The target is a YCII-related protein: MSRGEVRTVGIPDRNVSARGLVRAPWLNVGMQTFAITYVYSEDTAALDEHRPAHRAYLSALAASGSLLASGPVRQEDMTGALIIVQAPHAGAAIALLEGDPFWQQGLVLDRAVVEWNIVIGAWAETE

The starting binder is a nanobody, numbered sequentially along its chain: DVQLVESGGGLVNPGGSLRLSCAASGRTGDIDAVGWFRQAPGKEREFVVAIITDGTTFDAVSLEGRFTISRDNAKNTVYLQINSLRPEDTAVYYCASIFFDDGPGSGNGRALTYWGQGTLVTVSS

Backbone model:
């Protein structure tokens, strides 16, 4: 189920045409949830140097509602992040993160994007 | 606790410029970032531009660099310079302070956001 976005409450049930809405583009295109994983460079000094800007960037996306969650992850000897965003499609989800200072500084060695349908749990909206 | 007061909004003509101010008071010494956001009628609040404690700035890519943030630490005030104003820039502009509860270099803490009340910018068409 595509759902919940960080838009102001009340938007999901709206509709008007003409400067308005009958076919407001996003009424026909749902917002989807995407999980994006980062694999970080091993250059921990560079990561530490740029981490405040990286955190501020993601926090700004969270404050505007595009980012639902983000945090560091560890798998074996690799460090990275899991970042959950809402966007109309995967390309838009990736584009939200292109301003990330970690990405801009070349500190993300690999990233993967998957669409994530949240059907169970506190984040699963029931309409 | 941090309190933020925006000012400087008003009615402006297209193509003009405007400078908004965000005066901070309270426990301002631990603020990790200050950002500007805007919310146009009927739309989601969107990120505009931010500055972190070391002076690094970043902005929303979609705004084409027309928005510049600066800071006066002696006055605990952050400014937003808006240039080449367009009717679609009409919105309530908010400043927000961002605090990382485990320090700026950690990735393990939470980010807390404190909002101002907003200042309205209207660009006549």
């Amino acid at each position: 189920m595509s759902r919940g976005e960080v838009r102001t409450v009340g938007i999901p049930d709206r509709n008007v045409s003409a400067r308005g809405l009958v076919r407001a583009p996003w009424l026909n295109v749902g917002m989807q949830t995407f999980a994006i994983t980062y694999v970080y460079s091993e250059d921990t000094a560079a990561l530490d140097e740029h981490r405040p800007a990286h955190r501020a960037y993601l926090s700004a996306l969270a404050a505007s509602g595009s980012l639902l969650a983000s945090g560091p992850v560890r798998q074996e000897d690799m460090t990275g992040a899991l970042i959950i965003v809402q966007a109309p499609h995967a390309g838009a989800a990736i584009a939200l993160l292109e301003g990330d200072p970690f990405w801009q500084q070349g500190l993300v060695l690999d990233r993967a994007v998957v669409e994530w349908n949240i059907v169970i749990g506190a984040w699963a909206e029931t309409e | 606790d941090v309190q933020l007061v925006e000012s400087g909004g008003g009615l402006v003509n297209p193509g003009g410029s405007l400078r908004l101010s965000c005066a901070a008071s309270g426990r301002t010494g631990d603020i990790d970032a200050v950002g500007w956001f805007r919310q146009a009628p009927g739309k989601e609040r969107e990120f505009v531009v931010a500055i972190i404690t070391d002076g690094t700035t970043f902005d929303a890519v979609s705004l084409e660099g027309r928005f510049t943030i600066s800071r006066d630490n002696a006055k605990n005030t952050v400014y937003l310079q808006i240039n080449s104003l367009r009717p679609e820039d009409t919105a309530v502009y908010y400043c927000a302070s961002i605090f990382f509860d485990d320090g700026p270099g950690s990735g393990n803490g939470r980010a807390l956001t404190y909002w101002g009340q907003g200042t309205l910018v209207t660009v006549s068409s």

All structures and binding outcomes here are computational predictions, and none has been measured.

Q: What happens with serine in place of both Thr53 and Ala111 in the binder? Thr53 has no steady target contact, while Ala111 grazes target Ser59.

A: The design is predicted to bind more tightly and becomes the reference for further replacements. Ser111 hydrogen-bonds to target Ser59, a likelier source of the gain than Ser53, which finds no lasting partner.

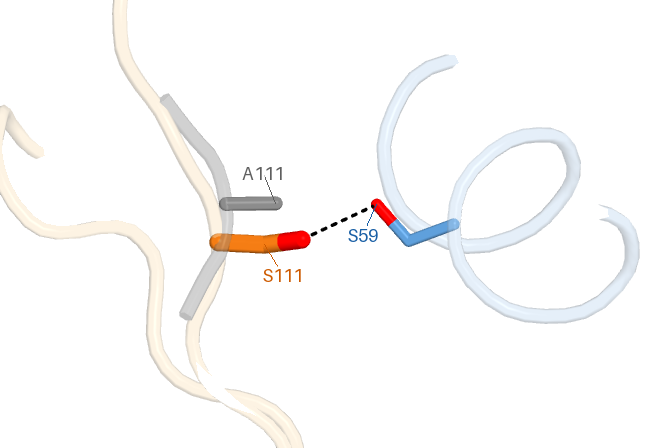
Serine in place of Ala111 beside target Ser59, with the old side chain gray, the new orange and the target blue. These views use one predicted model apiece and draw its polar contacts as dashes; the text goes by what most predictions agree on, which may be fewer bonds.

Q: How about isoleucine in place of Val34 and leucine in place of Ile52? Only Ile52 steadily meets the target, at Pro52 and Ala53.

A: Predicted binding is about the same, so the reference stays. Ile34 remains outside the interface and Leu52 adds target Ala56, suggesting that similar hydrocarbon side chains serve equally here.

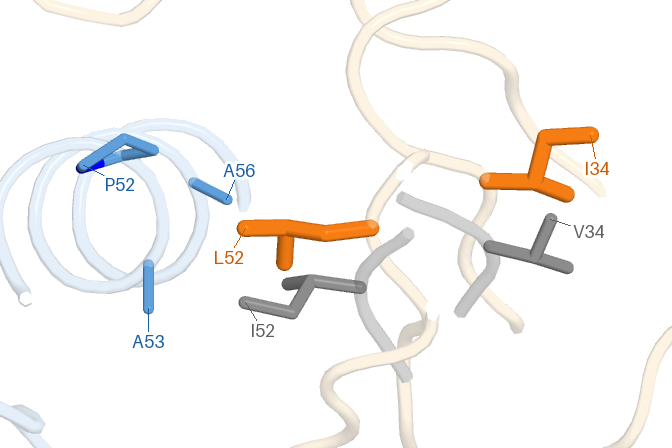
Leucine in place of Ile52 and isoleucine in place of Val34, with target Pro52, Ala53 and Ala56.

Q: What about valine in place of Phe100 and threonine in place of Ser106? Phe100 rests against target Arg55 and Ala56; Ser106 brushes target Arg51 and Arg55.

A: The pair is computed to be unfavorable, with no reliable binding pose. Valine may be too short to cover the ring's patch, though either replacement could be responsible.

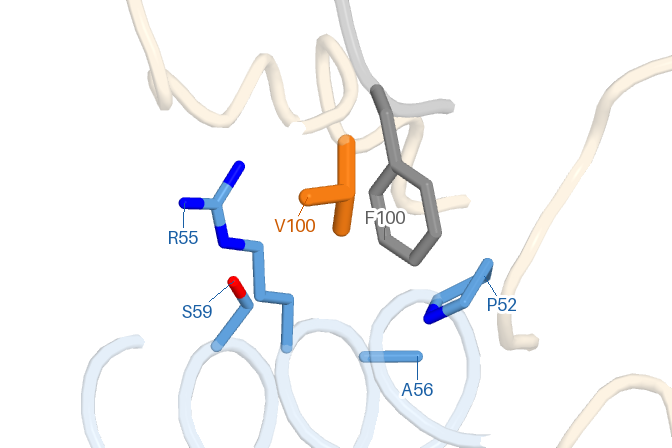
Valine in place of Phe100, with target Pro52, Arg55, Ala56 and Ser59.

Q: What follows from tryptophan in place of Gly107 and tyrosine in place of Gly109? Gly107 skims target Arg51, Arg55 and Pro72; Gly109's backbone hydrogen-bonds to that Arg55.

A: This is expected to be a weaker binder. Trp107 reaches target Pro72, Val73 and Arg74, while Tyr109 leans on target Arg55 without the hydrogen bond. The loop may need glycine's flexibility more than extra contact.

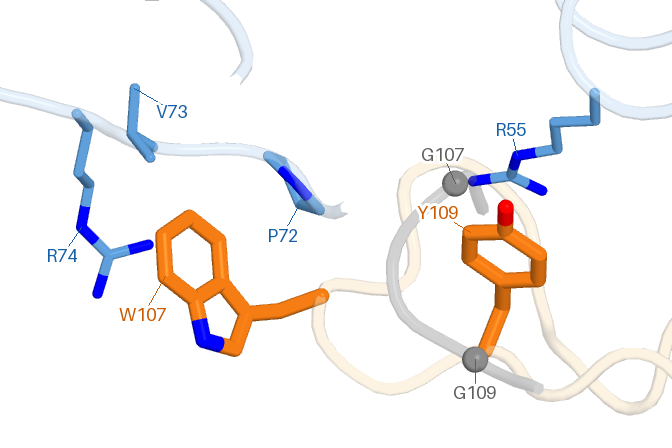
Tryptophan and tyrosine in place of Gly107 and Gly109, with target Arg55, Pro72, Val73 and Arg74 and the old binder overlaid on the new pose.

Q: And threonine in place of Ile98, with alanine in place of Ser111? Both old residues meet target Ser59, through packing and a hydrogen bond respectively.

A: The design is far inferior by the score, and its placement is uncertain. Alanine cannot make the side-chain hydrogen bond, and threonine probably weakens nonpolar packing.

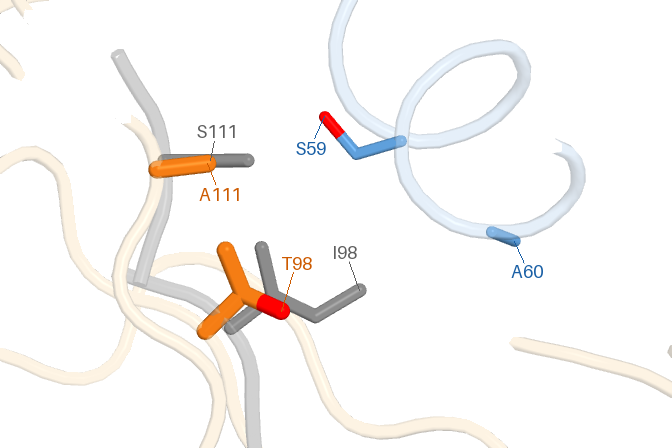
Threonine and alanine in place of Ile98 and Ser111, overlaid on the reference pose with target Ser59 and Ala60.

Q: What comes of arginine in place of Ala33 and leucine in place of Gly109? Ala33 lightly touches target Ala56, and Gly109's backbone bonds to target Arg55.

A: Together they are predicted to diminish binding sharply. No dependable pose emerges, but crowding at two formerly small residues is plausible.

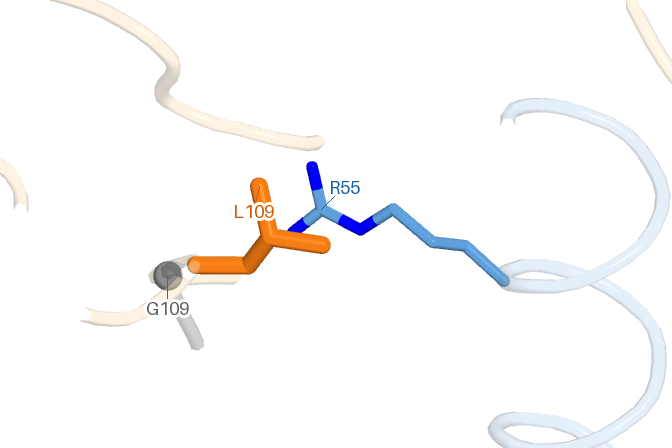
Leucine in place of Gly109, overlaid on the reference pose with target Arg55.

Q: How about valine in place of Ile98 and aspartate in place of Phe100? Ile98 sits against target Ser59, and Phe100 against target Arg55 and Ala56.

A: This is computed to be highly unfavorable, leaving the pose unresolved. Aspartate could pair with arginine, but charge may be a poor substitute for the nonpolar surface both replacements remove.

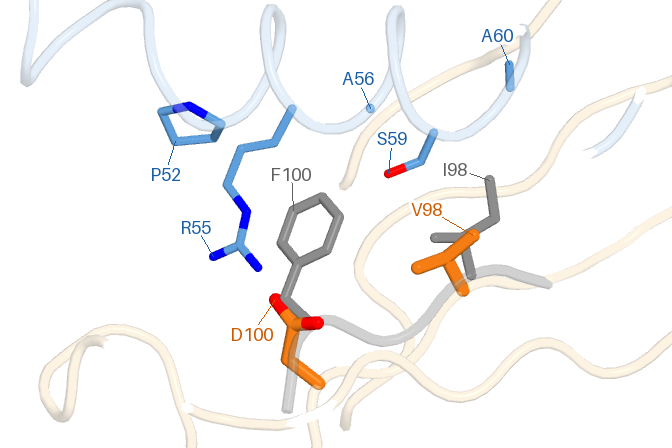
Valine and aspartate in place of Ile98 and Phe100, overlaid on the reference pose with target Arg55, Ala56, Ser59 and Ala60.

Q: What about serine in place of Phe58 and glycine in place of Asp102? Phe58 covers target Ala56 and Tyr57; Asp102 forms a salt bridge with target Arg55.

A: A much weaker binder is expected, with no trustworthy pose. Losing the ring, the charge pair or both could explain it.

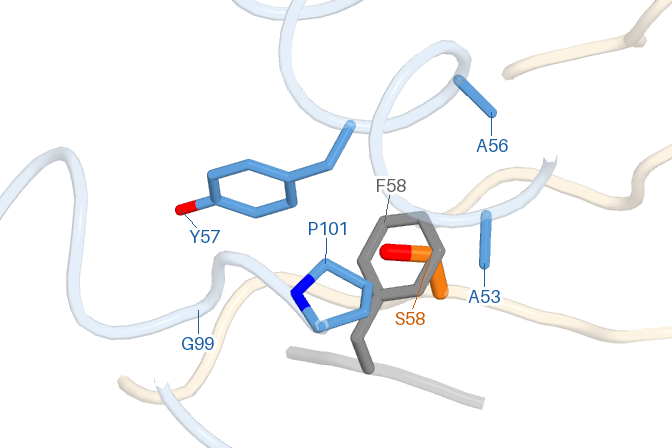
Serine in place of Phe58, with target Ala53, Ala56, Tyr57 and Pro101.

Q: What happens with arginine in place of Asp59 and aspartate in place of Ile98? Asp59 grazes target Tyr57, while Ile98 presses on target Ser59.

A: Predicted binding falls steeply, and the contacts cannot be assigned. Burying a charge at position 98 may be costly, though the charge reversal could also matter.

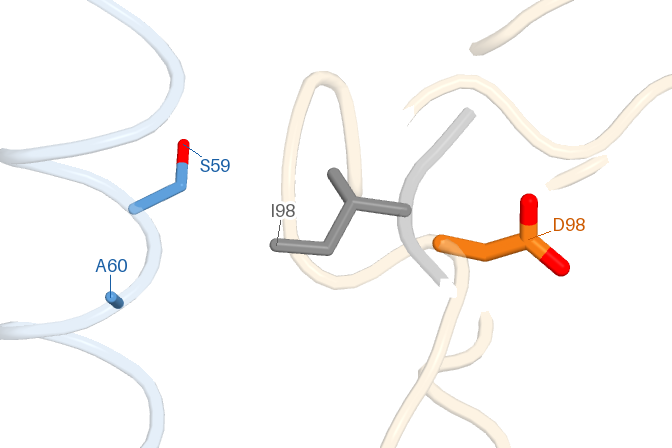
Aspartate in place of Ile98, with target Ser59 and Ala60.

Q: And phenylalanine in place of both Ile52 and Thr113? Ile52 lies against target Pro52 and Ala53; Thr113 just reaches target Ala63.

A: The design is predicted to bind far more weakly and has no settled pose. One or both rings may be too bulky against the target's helix.

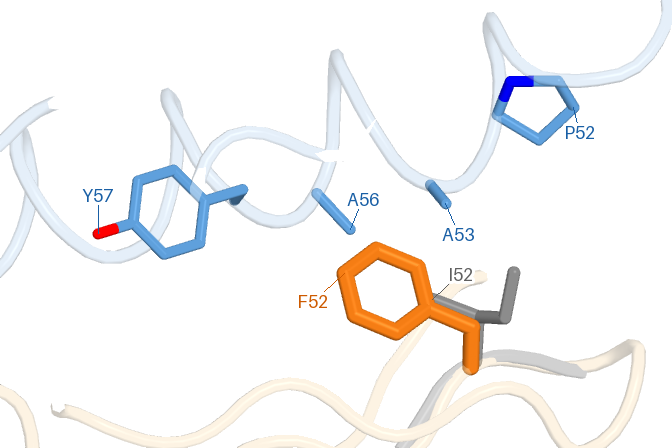
Phenylalanine in place of Ile52, overlaid on the reference pose with target Pro52, Ala53, Ala56 and Tyr57.

Q: What comes of isoleucine in place of Val34 and valine in place of Phe58? Val34 lacks a steady partner, while Phe58 contacts target Ala56 and Tyr57.

A: The pair is predicted to boost binding greatly, giving a new reference. The pose shifts, Val58 meets target Ala53, Tyr57 and Pro101, and binder Ser111 loses its hydrogen bond. Ile34 still makes no steady contact, so the smaller valine may be letting the binder settle better, though neither replacement is tested alone.

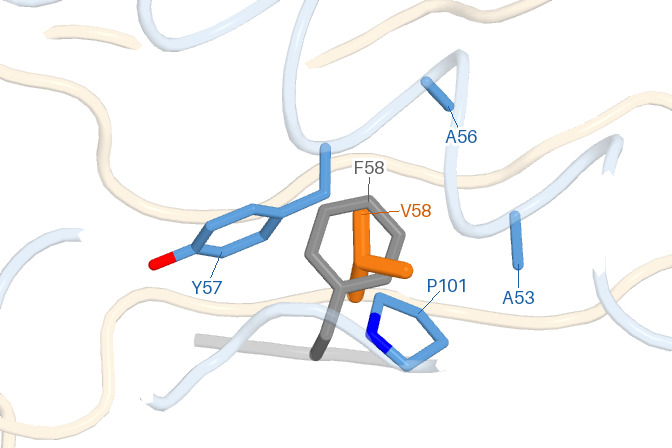
Valine in place of Phe58, with target Ala53, Ala56, Tyr57 and Pro101.

Q: How about leucine in place of Ile52 and glycine in place of Pro104? Ile52 touches target Pro52 and Ala53; Pro104 now has no stable contact.

A: The result is computed to be neutral, and the reference stands. The binder shifts and Leu52 adds target Ala56, again suggesting that either isomer fits.

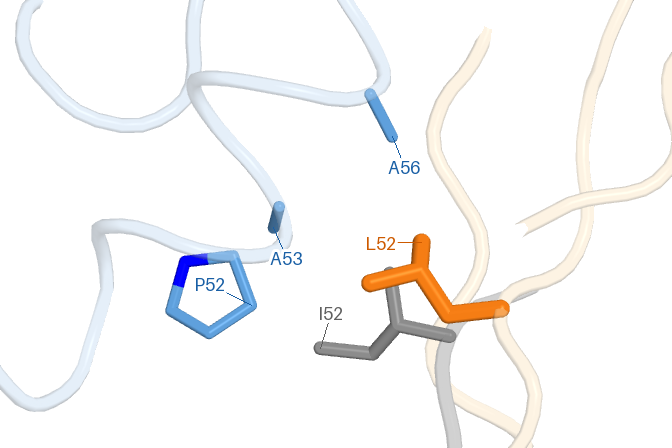
Leucine in place of Ile52, with target Pro52, Ala53 and Ala56.

Q: What about glycine in place of Asp59 and proline in place of Ile98? Asp59 brushes target Tyr57 and Gly99; Ile98 rests on target Ser59 and Ala60.

A: By the score, this design is far inferior. Gly59 keeps the light contacts, but the pose moves, Pro98 loses target Ala60, and binder Phe100 loses target Ala56. Proline may distort the base of the CDR3 loop.

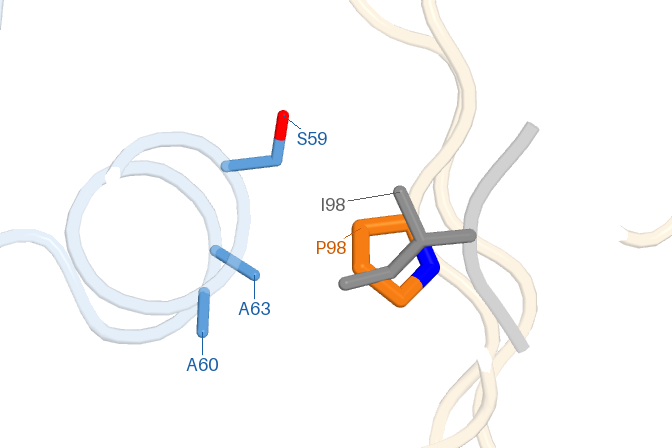
Proline in place of Ile98, with target Ser59, Ala60 and Ala63.

Q: What follows from methionine in place of Phe100 and serine in place of Tyr114? Phe100 covers target Arg55 and Ala56; Tyr114 has no consistent contact.

A: Expected binding hardly changes, so neither is kept. Met100 holds both contacts and adds target Ser59, suggesting that a long nonpolar chain can stand in for the ring.

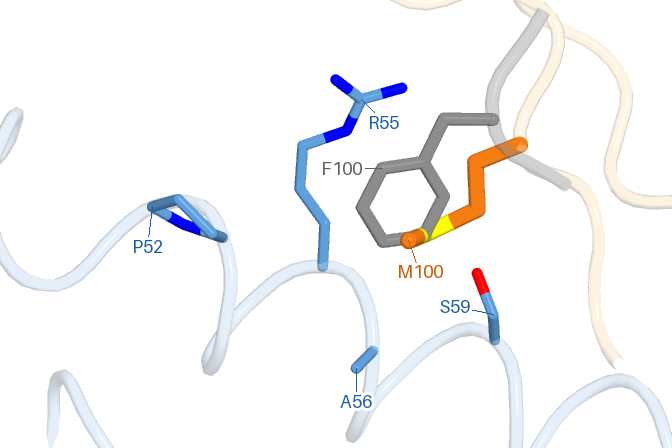
Methionine in place of Phe100, with target Pro52, Arg55, Ala56 and Ser59.

Q: And leucine in place of Val58, with proline in place of Ser111? Val58 meets target Ala53, Tyr57 and Pro101; Ser111 skims target Ser59.

A: The design is about level by the score and is not adopted. In a shifted pose, Leu58 adds target Ala56 and Pro111 lies against target Val9 and Ser59. Binder Thr113 loses its packing with target Ala63, perhaps offsetting those gains.

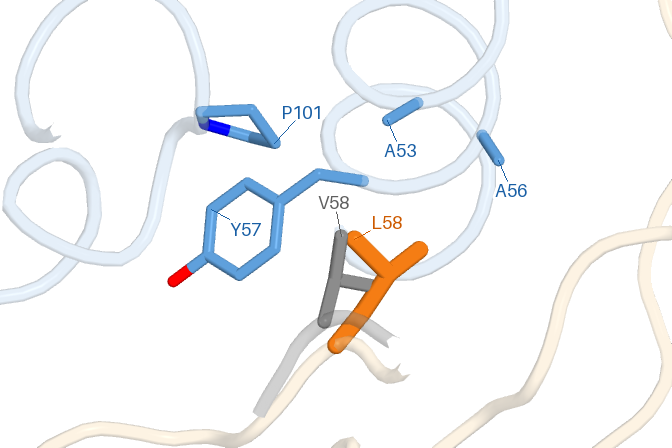
Leucine in place of Val58, with target Ala53, Ala56, Tyr57 and Pro101.

Q: What happens with tyrosine in place of Phe99 and phenylalanine in place of Tyr114? Neither old residue steadily touches the target.

A: Predicted binding is essentially unchanged, and the reference stays. Both new rings also lack steady contacts, which probably explains the tie, although binder Ser111 regains its hydrogen bond to target Ser59.

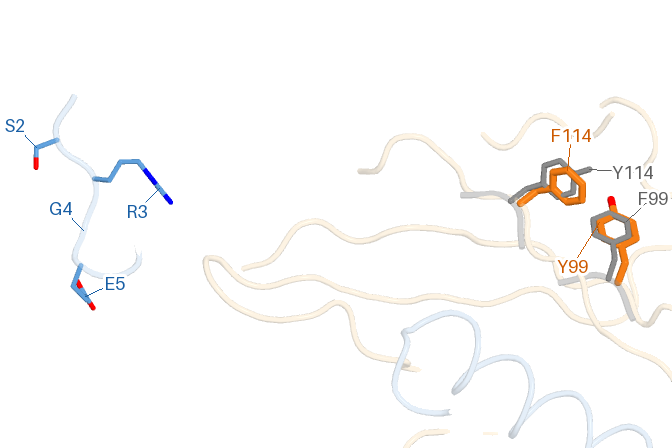
Tyrosine in place of Phe99 and phenylalanine in place of Tyr114, with target Ser2, Arg3, Gly4 and Glu5.

The best design carries Ile34, Ser53, Val58 and Ser111, and is predicted to bind far more tightly than the starting nanobody: DVQLVESGGGLVNPGGSLRLSCAASGRTGDIDAIGWFRQAPGKEREFVVAIISDGTTVDAVSLEGRFTISRDNAKNTVYLQINSLRPEDTAVYYCASIFFDDGPGSGNGRSLTYWGQGTLVTVSS

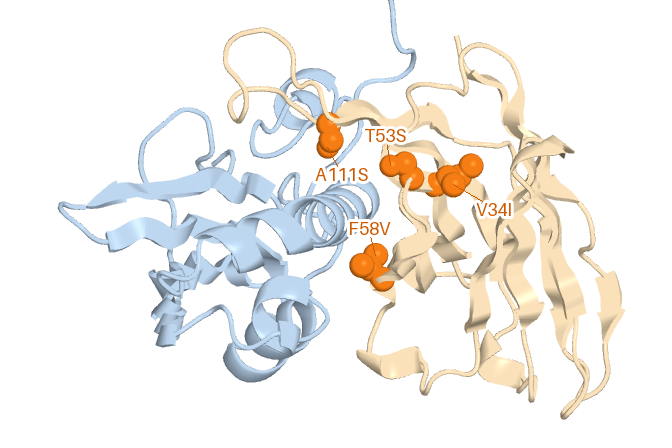
The final complex, with the target pale blue, the binder pale orange and the changed side chains as orange spheres.

The predictions favor a mostly nonpolar binder face against the target's helix from Pro52 to Ser64. In the confidently modelled final interface, binder framework residues Phe37, Phe47 and Trp115, with CDR3's Thr113, cover the region around target Ala60 and Ala63. Binder Asp102 supplies a negative charge for target Arg55, and binder Glu44 hydrogen-bonds to target Asn28.

In the binder's loops, they favor isoleucine or leucine at 52, valine or leucine at 58, isoleucine at 98, and phenylalanine or methionine at 100. Because replacements come in pairs, the cautions are tentative: avoid a ring at 52, polar residues or proline at 98, short side chains at 100, removing the charge at 102, and bulk in place of Gly109.